User: How does a nanobody grip a small acidic protein at a site where carboxylates lie among hydrophobic side chains? The target is an acyl carrier protein from Saccharothrix.

Target: MSVEIVNAISTVIRELIPEYEGDIDLSSNFEEMGVDSLSRVDLVVALEREFSVTIPDSVLAELTTVGDLVAFVESAETAGSVAR

Starting nanobody: QVQLVESGGGLVQAGGSLRLACIASGRISDDYNMAWFRQAPGKEREFVAAIKLSINLPYYGESVKGRFTISRDNAKNTVYLQMNRLKPEDTAVYFCAAARKGDNSVYDPENWDFWGQGTQVTVSS

Advisor: It has to cover nonpolar surface without stranding charges away from water. All structures and outcomes here are computed, and none rests on a binding measurement. Numbering is sequential along each chain, not by an antibody scheme.

User: Start with the binder's loops: aspartate in place of Ser54 in CDR2, plus serine for Asn104 and threonine for Ser105 in CDR3.

Advisor: This step is predicted to destabilize the complex sharply. Ser54 hydrogen-bonds to target Glu62, whereas aspartate brings a like charge close, a plausible cost. Thr105 still touches target Ser27 but loses the hydrogen bond, and Ser104 gives up a faint contact with target Thr65. The starting design remains the baseline.

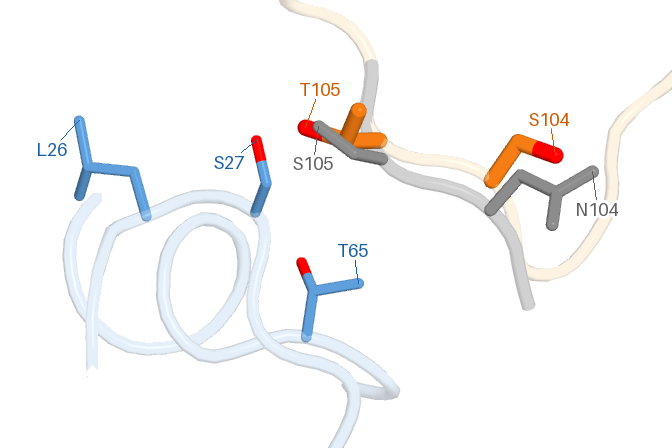
Thr105 and Ser104 near target Leu26, Ser27 and Thr65, with old side chains gray, new ones orange and target residues blue. Here and below, any dashes link polar atoms that lie close in one sampled model; the discussion ignores those that don't recur across predictions.

User: What about prolines in place of Leu57 and Tyr59, with asparagine for Lys101?

Advisor: Severe destabilization is predicted, with no reliable binding arrangement. In the baseline, Leu57 rests against target Ala71 and Phe72, Tyr59 hydrogen-bonds to target Asp68, and Lys101 pairs with target Glu62. The edits remove all three side chains, and prolines may also distort CDR2.

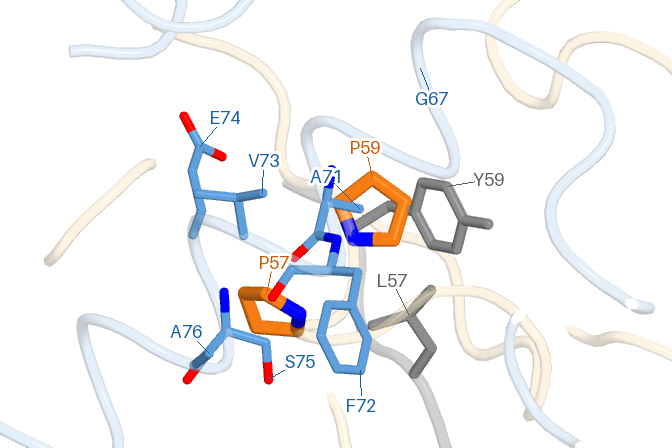
Pro57 and Pro59, overlaid on the baseline pose, near target Ala71 and Phe72.

User: Valine in place of Leu57, alone?

Advisor: That is predicted to destabilize the complex greatly. Valine still reaches target Ala71 and Phe72, but binder Lys52 loses its hydrogen bond to the target Glu62 backbone. Perhaps the shorter side chain shifts how the loop sits.

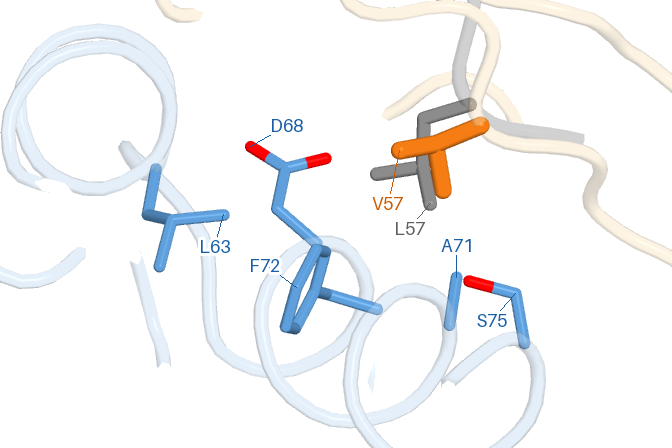
Valine replacing Leu57, near target Ala71 and Phe72.

User: And tyrosine in place of Leu57?

Advisor: The complex is predicted to be far less stable, and its geometry becomes uncertain. A rigid ring with a polar tip may not fit leucine's spot against target Ala71 and Phe72.

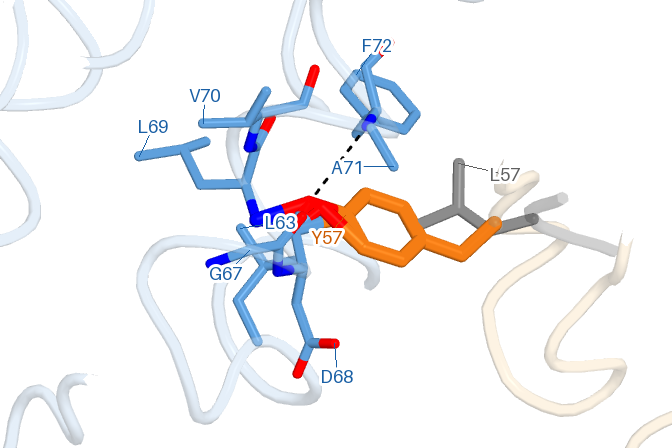
Tyrosine replacing Leu57, near target Leu63, Ala71 and Phe72.

User: Try isoleucine in place of Ser54, methionine for Tyr59 and, in CDR3, arginine for Ala99.

Advisor: Together they are predicted to stabilize the complex, and become the baseline. Ile54 trades a hydrogen bond for packing against target Glu62. Met59 drops the hydrogen bond to target Asp68 but still covers it and Ala71. Arg99 makes no lasting contact. Binder Tyr107 gains contact with target Ser27, while hydrogen bonds from binder Glu62 to target Ser2 and binder Ser105 to target Ser27 disappear. Nonpolar coverage may outweigh those losses, but no single edit can be credited.

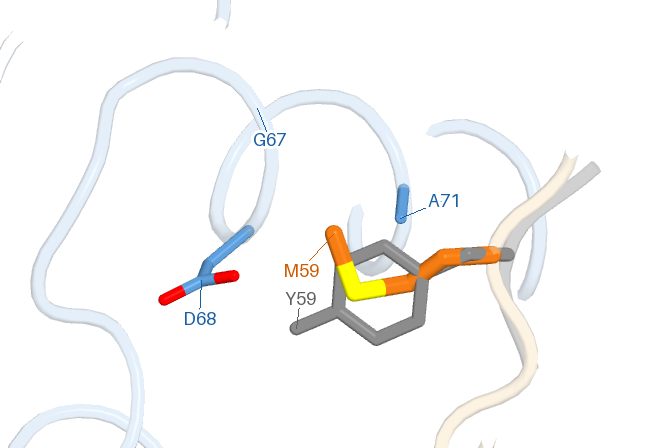
Methionine replacing Tyr59, beside target Gly67, Asp68 and Ala71.

User: Alanine in place of Asp113, in CDR3?

Advisor: Predicted stability is essentially unchanged. Neither residue engages the target consistently, and the baseline keeps aspartate.

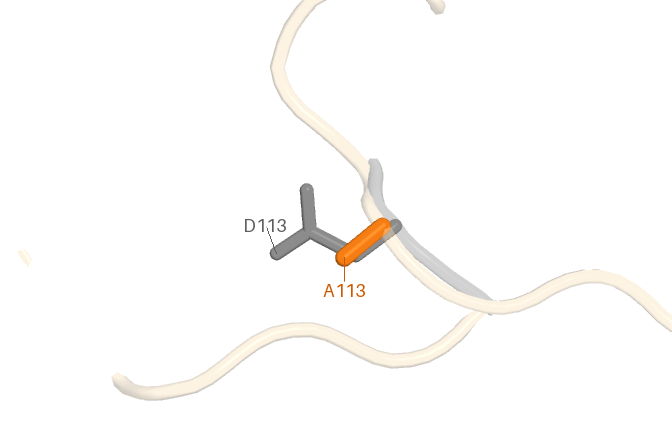
Alanine replacing Asp113, with no target residue near enough to draw.

User: Aspartate in place of Gly102, in the same loop?

Advisor: This edit is predicted to stabilize the complex and is carried forward. Both residues only graze target Thr64, so contacts do not explain the gain. Replacing flexible glycine might steady the loop.

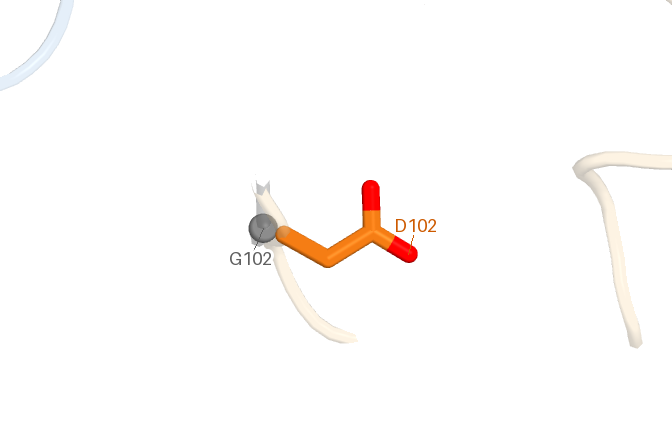
Aspartate replacing Gly102, with no target residue near enough to draw.

User: Phenylalanine in place of Tyr107?

Advisor: It is predicted to destabilize the complex. The ring still lies against target Leu26 and Gly67 but no longer meets Ser27, suggesting that tyrosine's hydroxyl helps complete the fit.

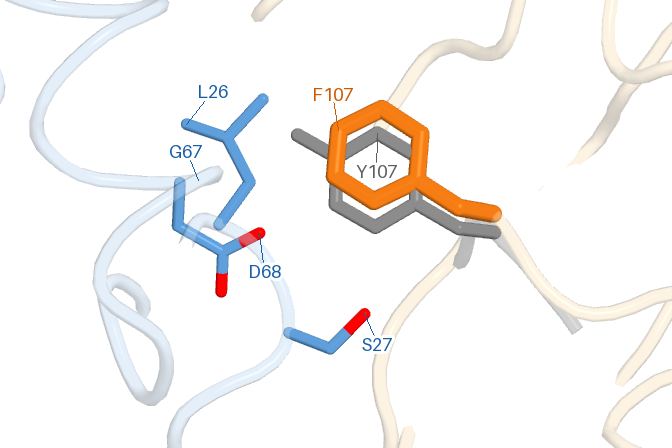
Phenylalanine replacing Tyr107, near target Leu26, Ser27 and Gly67.

User: Valines in place of Ile55 and Leu57, with methionine for Tyr107?

Advisor: A large destabilization is predicted, leaving no trustworthy pose. Ile55 normally covers target Val59 and Glu62, so two CDR2 contact residues shrink while CDR3 loses a ring. Val57 was already costly alone, which leaves the other edits' share unclear.

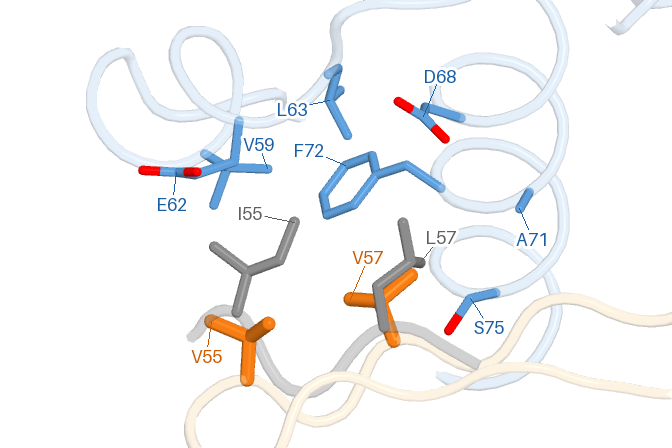
Val55 and Val57, overlaid on the baseline pose, near target Val59, Glu62, Ala71 and Phe72.

User: Asparagine in place of Ser105, together with alanine for Asp113?

Advisor: The pair is predicted to stabilize the complex, and both join the baseline. Asn105 touches target Ser27 as serine did, and Ala113 stays out of the interface. Alanine's earlier neutral result points toward asparagine, though asparagine is not tried alone and the contacts reveal no reason.

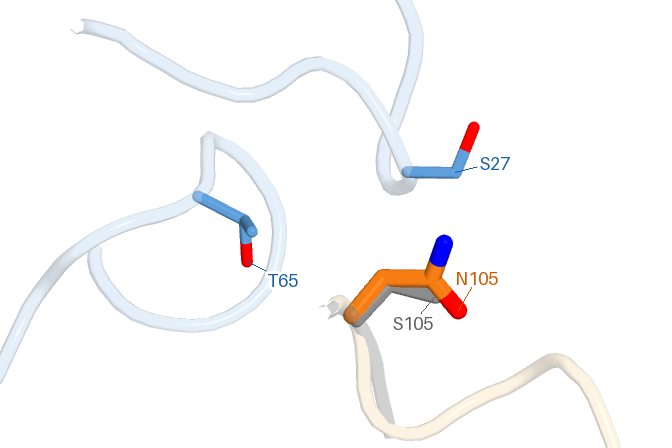
Asparagine replacing Ser105, near target Ser27 and Thr65.

User: Glutamate in place of Leu57?

Advisor: This is predicted to destabilize the complex heavily, and no dependable pose emerges. Target Ala71 and Phe72 offer a carboxylate no partner, so burying it there is probably expensive.

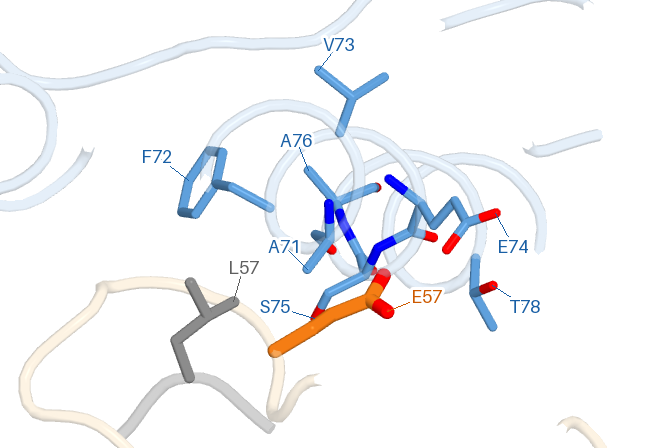
Glutamate replacing Leu57, overlaid on the baseline pose, near target Ala71, Phe72 and Glu74.

User: Arginine in place of Lys101, glycine for Asp102 and valine for Asn105?

Advisor: The predicted complex is much less stable. Arg101 keeps the salt bridge to target Glu62 and adds packing, Gly102 still brushes target Thr64, and Val105 still meets target Ser27. However, binder Asp103 loses its backbone hydrogen bonds to target Asn29 and Thr64 and its packing on Thr64, gaining only a different bond to Asn29. The edits may unsettle the loop around it.

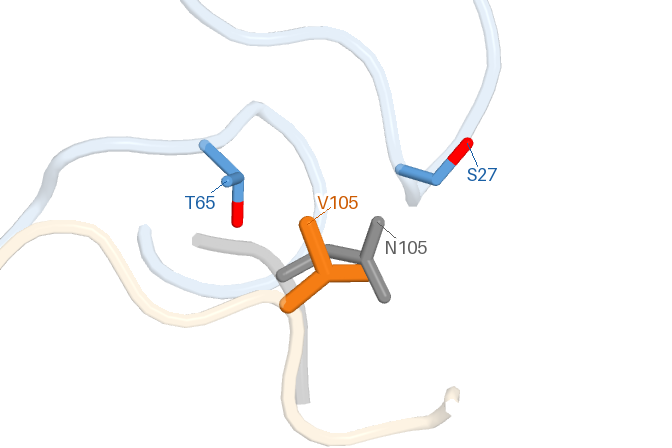
Valine replacing Asn105, near target Ser27 and Thr65.

User: Histidine in place of Tyr107?

Advisor: Strong destabilization is predicted. Histidine keeps target Leu26 but loses Ser27 and Gly67. Its smaller, more polar ring apparently covers this patch even less well than phenylalanine.

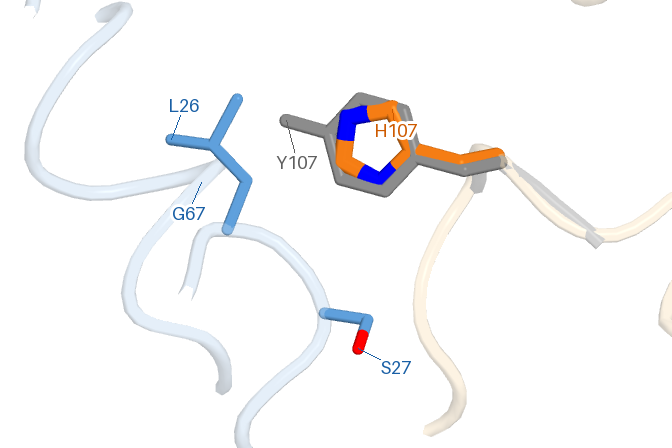
Histidine replacing Tyr107, near target Leu26, Ser27 and Gly67.

User: Phenylalanine in place of Leu57?

Advisor: The edit is predicted to destabilize the complex. The ring adds target Leu63 to the contacts with Ala71 and Phe72, but binder Lys52 stops packing against target Asp68, and binder Tyr107 leaves target Ser27. Extra bulk seems to gain locally while disturbing the wider fit.

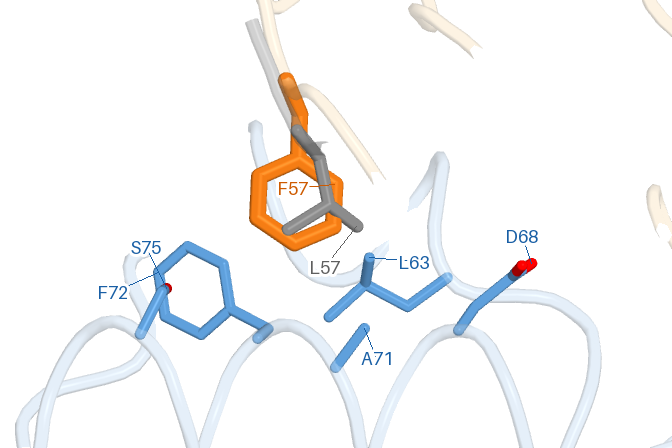
Phenylalanine replacing Leu57, near target Leu63, Ala71 and Phe72.

User: Aspartate in place of Asn105 and glycine for Tyr107?

Advisor: These are predicted to destabilize the complex substantially. Asp105 still touches target Ser27, but glycine leaves none of tyrosine's contacts with target Leu26, Ser27 and Gly67. The missing ring is a likely cause, though the added charge could contribute.

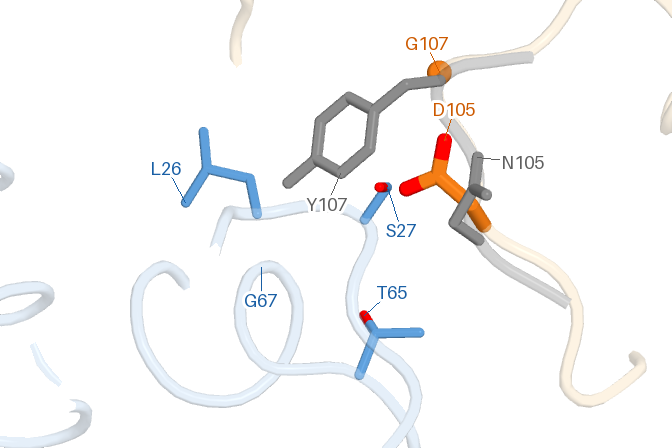
Asp105 and Gly107 near target Leu26, Ser27, Thr65 and Gly67.

User: Alanine in place of Lys52 in CDR2, with proline for Asn104?

Advisor: Predicted stability falls steeply, and the binder finds no convincing placement. Alanine can make neither lysine's salt bridge to target Asp68 nor its hydrogen bond to the target Glu62 backbone. Asn104 only skims target Thr65, but proline could bend CDR3, so either edit may matter.

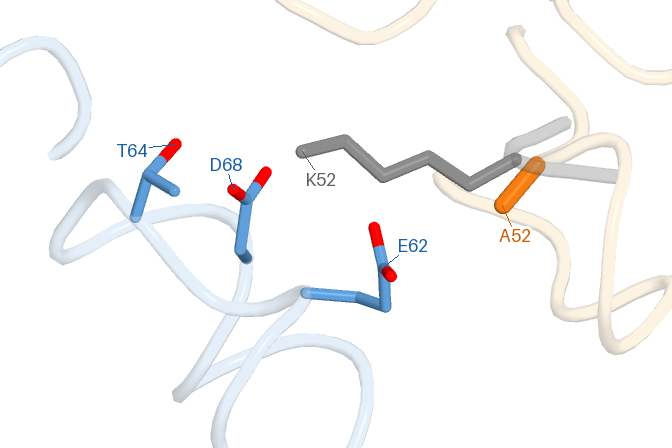
Alanine replacing Lys52, overlaid on the baseline pose, near target Glu62, Thr64 and Asp68.

User: Tyrosine in place of Met59 and serine for Asn105?

Advisor: Restoring these starting residues is predicted to destabilize the complex. Their hydrogen bonds to target Asp68 and Ser27 return, and binder Asp103 moves away from the like charge of target Glu31. Yet packing is lost between position 59 and target Gly67, binder Lys52 and target Asp68, and binder Tyr107 and target Ser27. Close fit appears to count for more here.

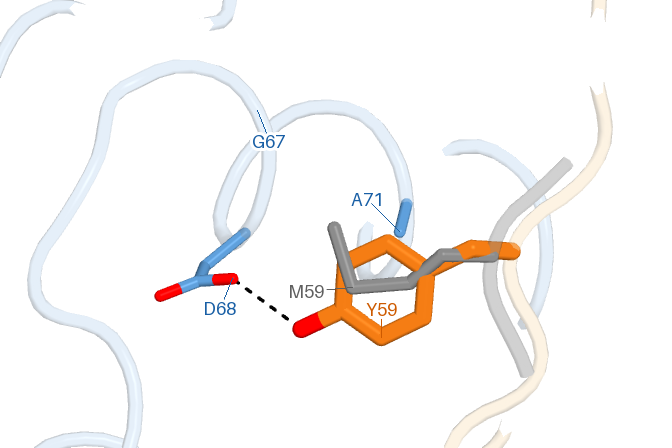
Tyrosine replacing Met59, beside target Gly67, Asp68 and Ala71.

User: Which design comes out best, and what does this target want?

Advisor: The best carries Ile54, Met59, Arg99, Asp102, Asn105 and Ala113. It is predicted to form a far more stable complex than the start, with a confidently modelled interface.

Final nanobody: QVQLVESGGGLVQAGGSLRLACIASGRISDDYNMAWFRQAPGKEREFVAAIKLIINLPMYGESVKGRFTISRDNAKNTVYLQMNRLKPEDTAVYFCAARRKDDNNVYDPENWAFWGQGTQVTVSS

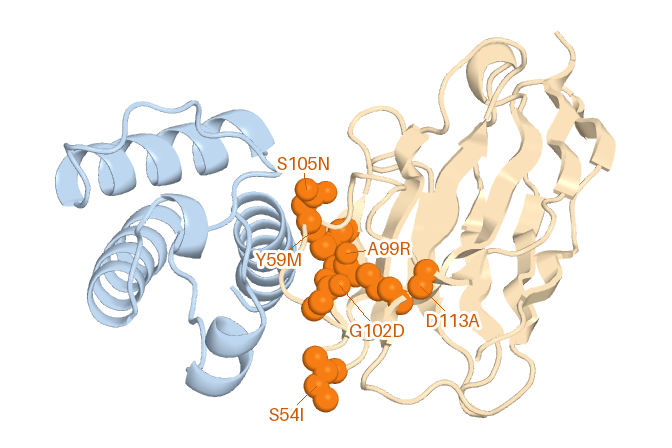
The whole final complex, target pale blue and binder pale orange, with side chains that differ from the start as orange spheres.

The predictions favor snug nonpolar packing bordered by positive charges. Binder Leu57 suits target Ala71 and Phe72 better than any shorter, aromatic or charged replacement tried. Binder Tyr107 spans target Leu26, Ser27 and Gly67, where smaller rings fall short. With less isolated evidence, Ile54 and Ile55 cover the target's Val59 and Glu62 patch, and Met59 covers its Gly67, Asp68 and Ala71.

Binder lysines 52, 65 and 101 pair with target Asp68, Glu74 and Glu62, respectively. In CDR3, the predictions favor Asp102 over glycine, probably Asn105 over serine, and a loop that keeps the Asp103 backbone bonded to target Asn29 and Thr64. They argue against acids facing the target's carboxylates or nonpolar patch, prolines in the contact loops, and extra hydrogen bonds that come at the expense of packing.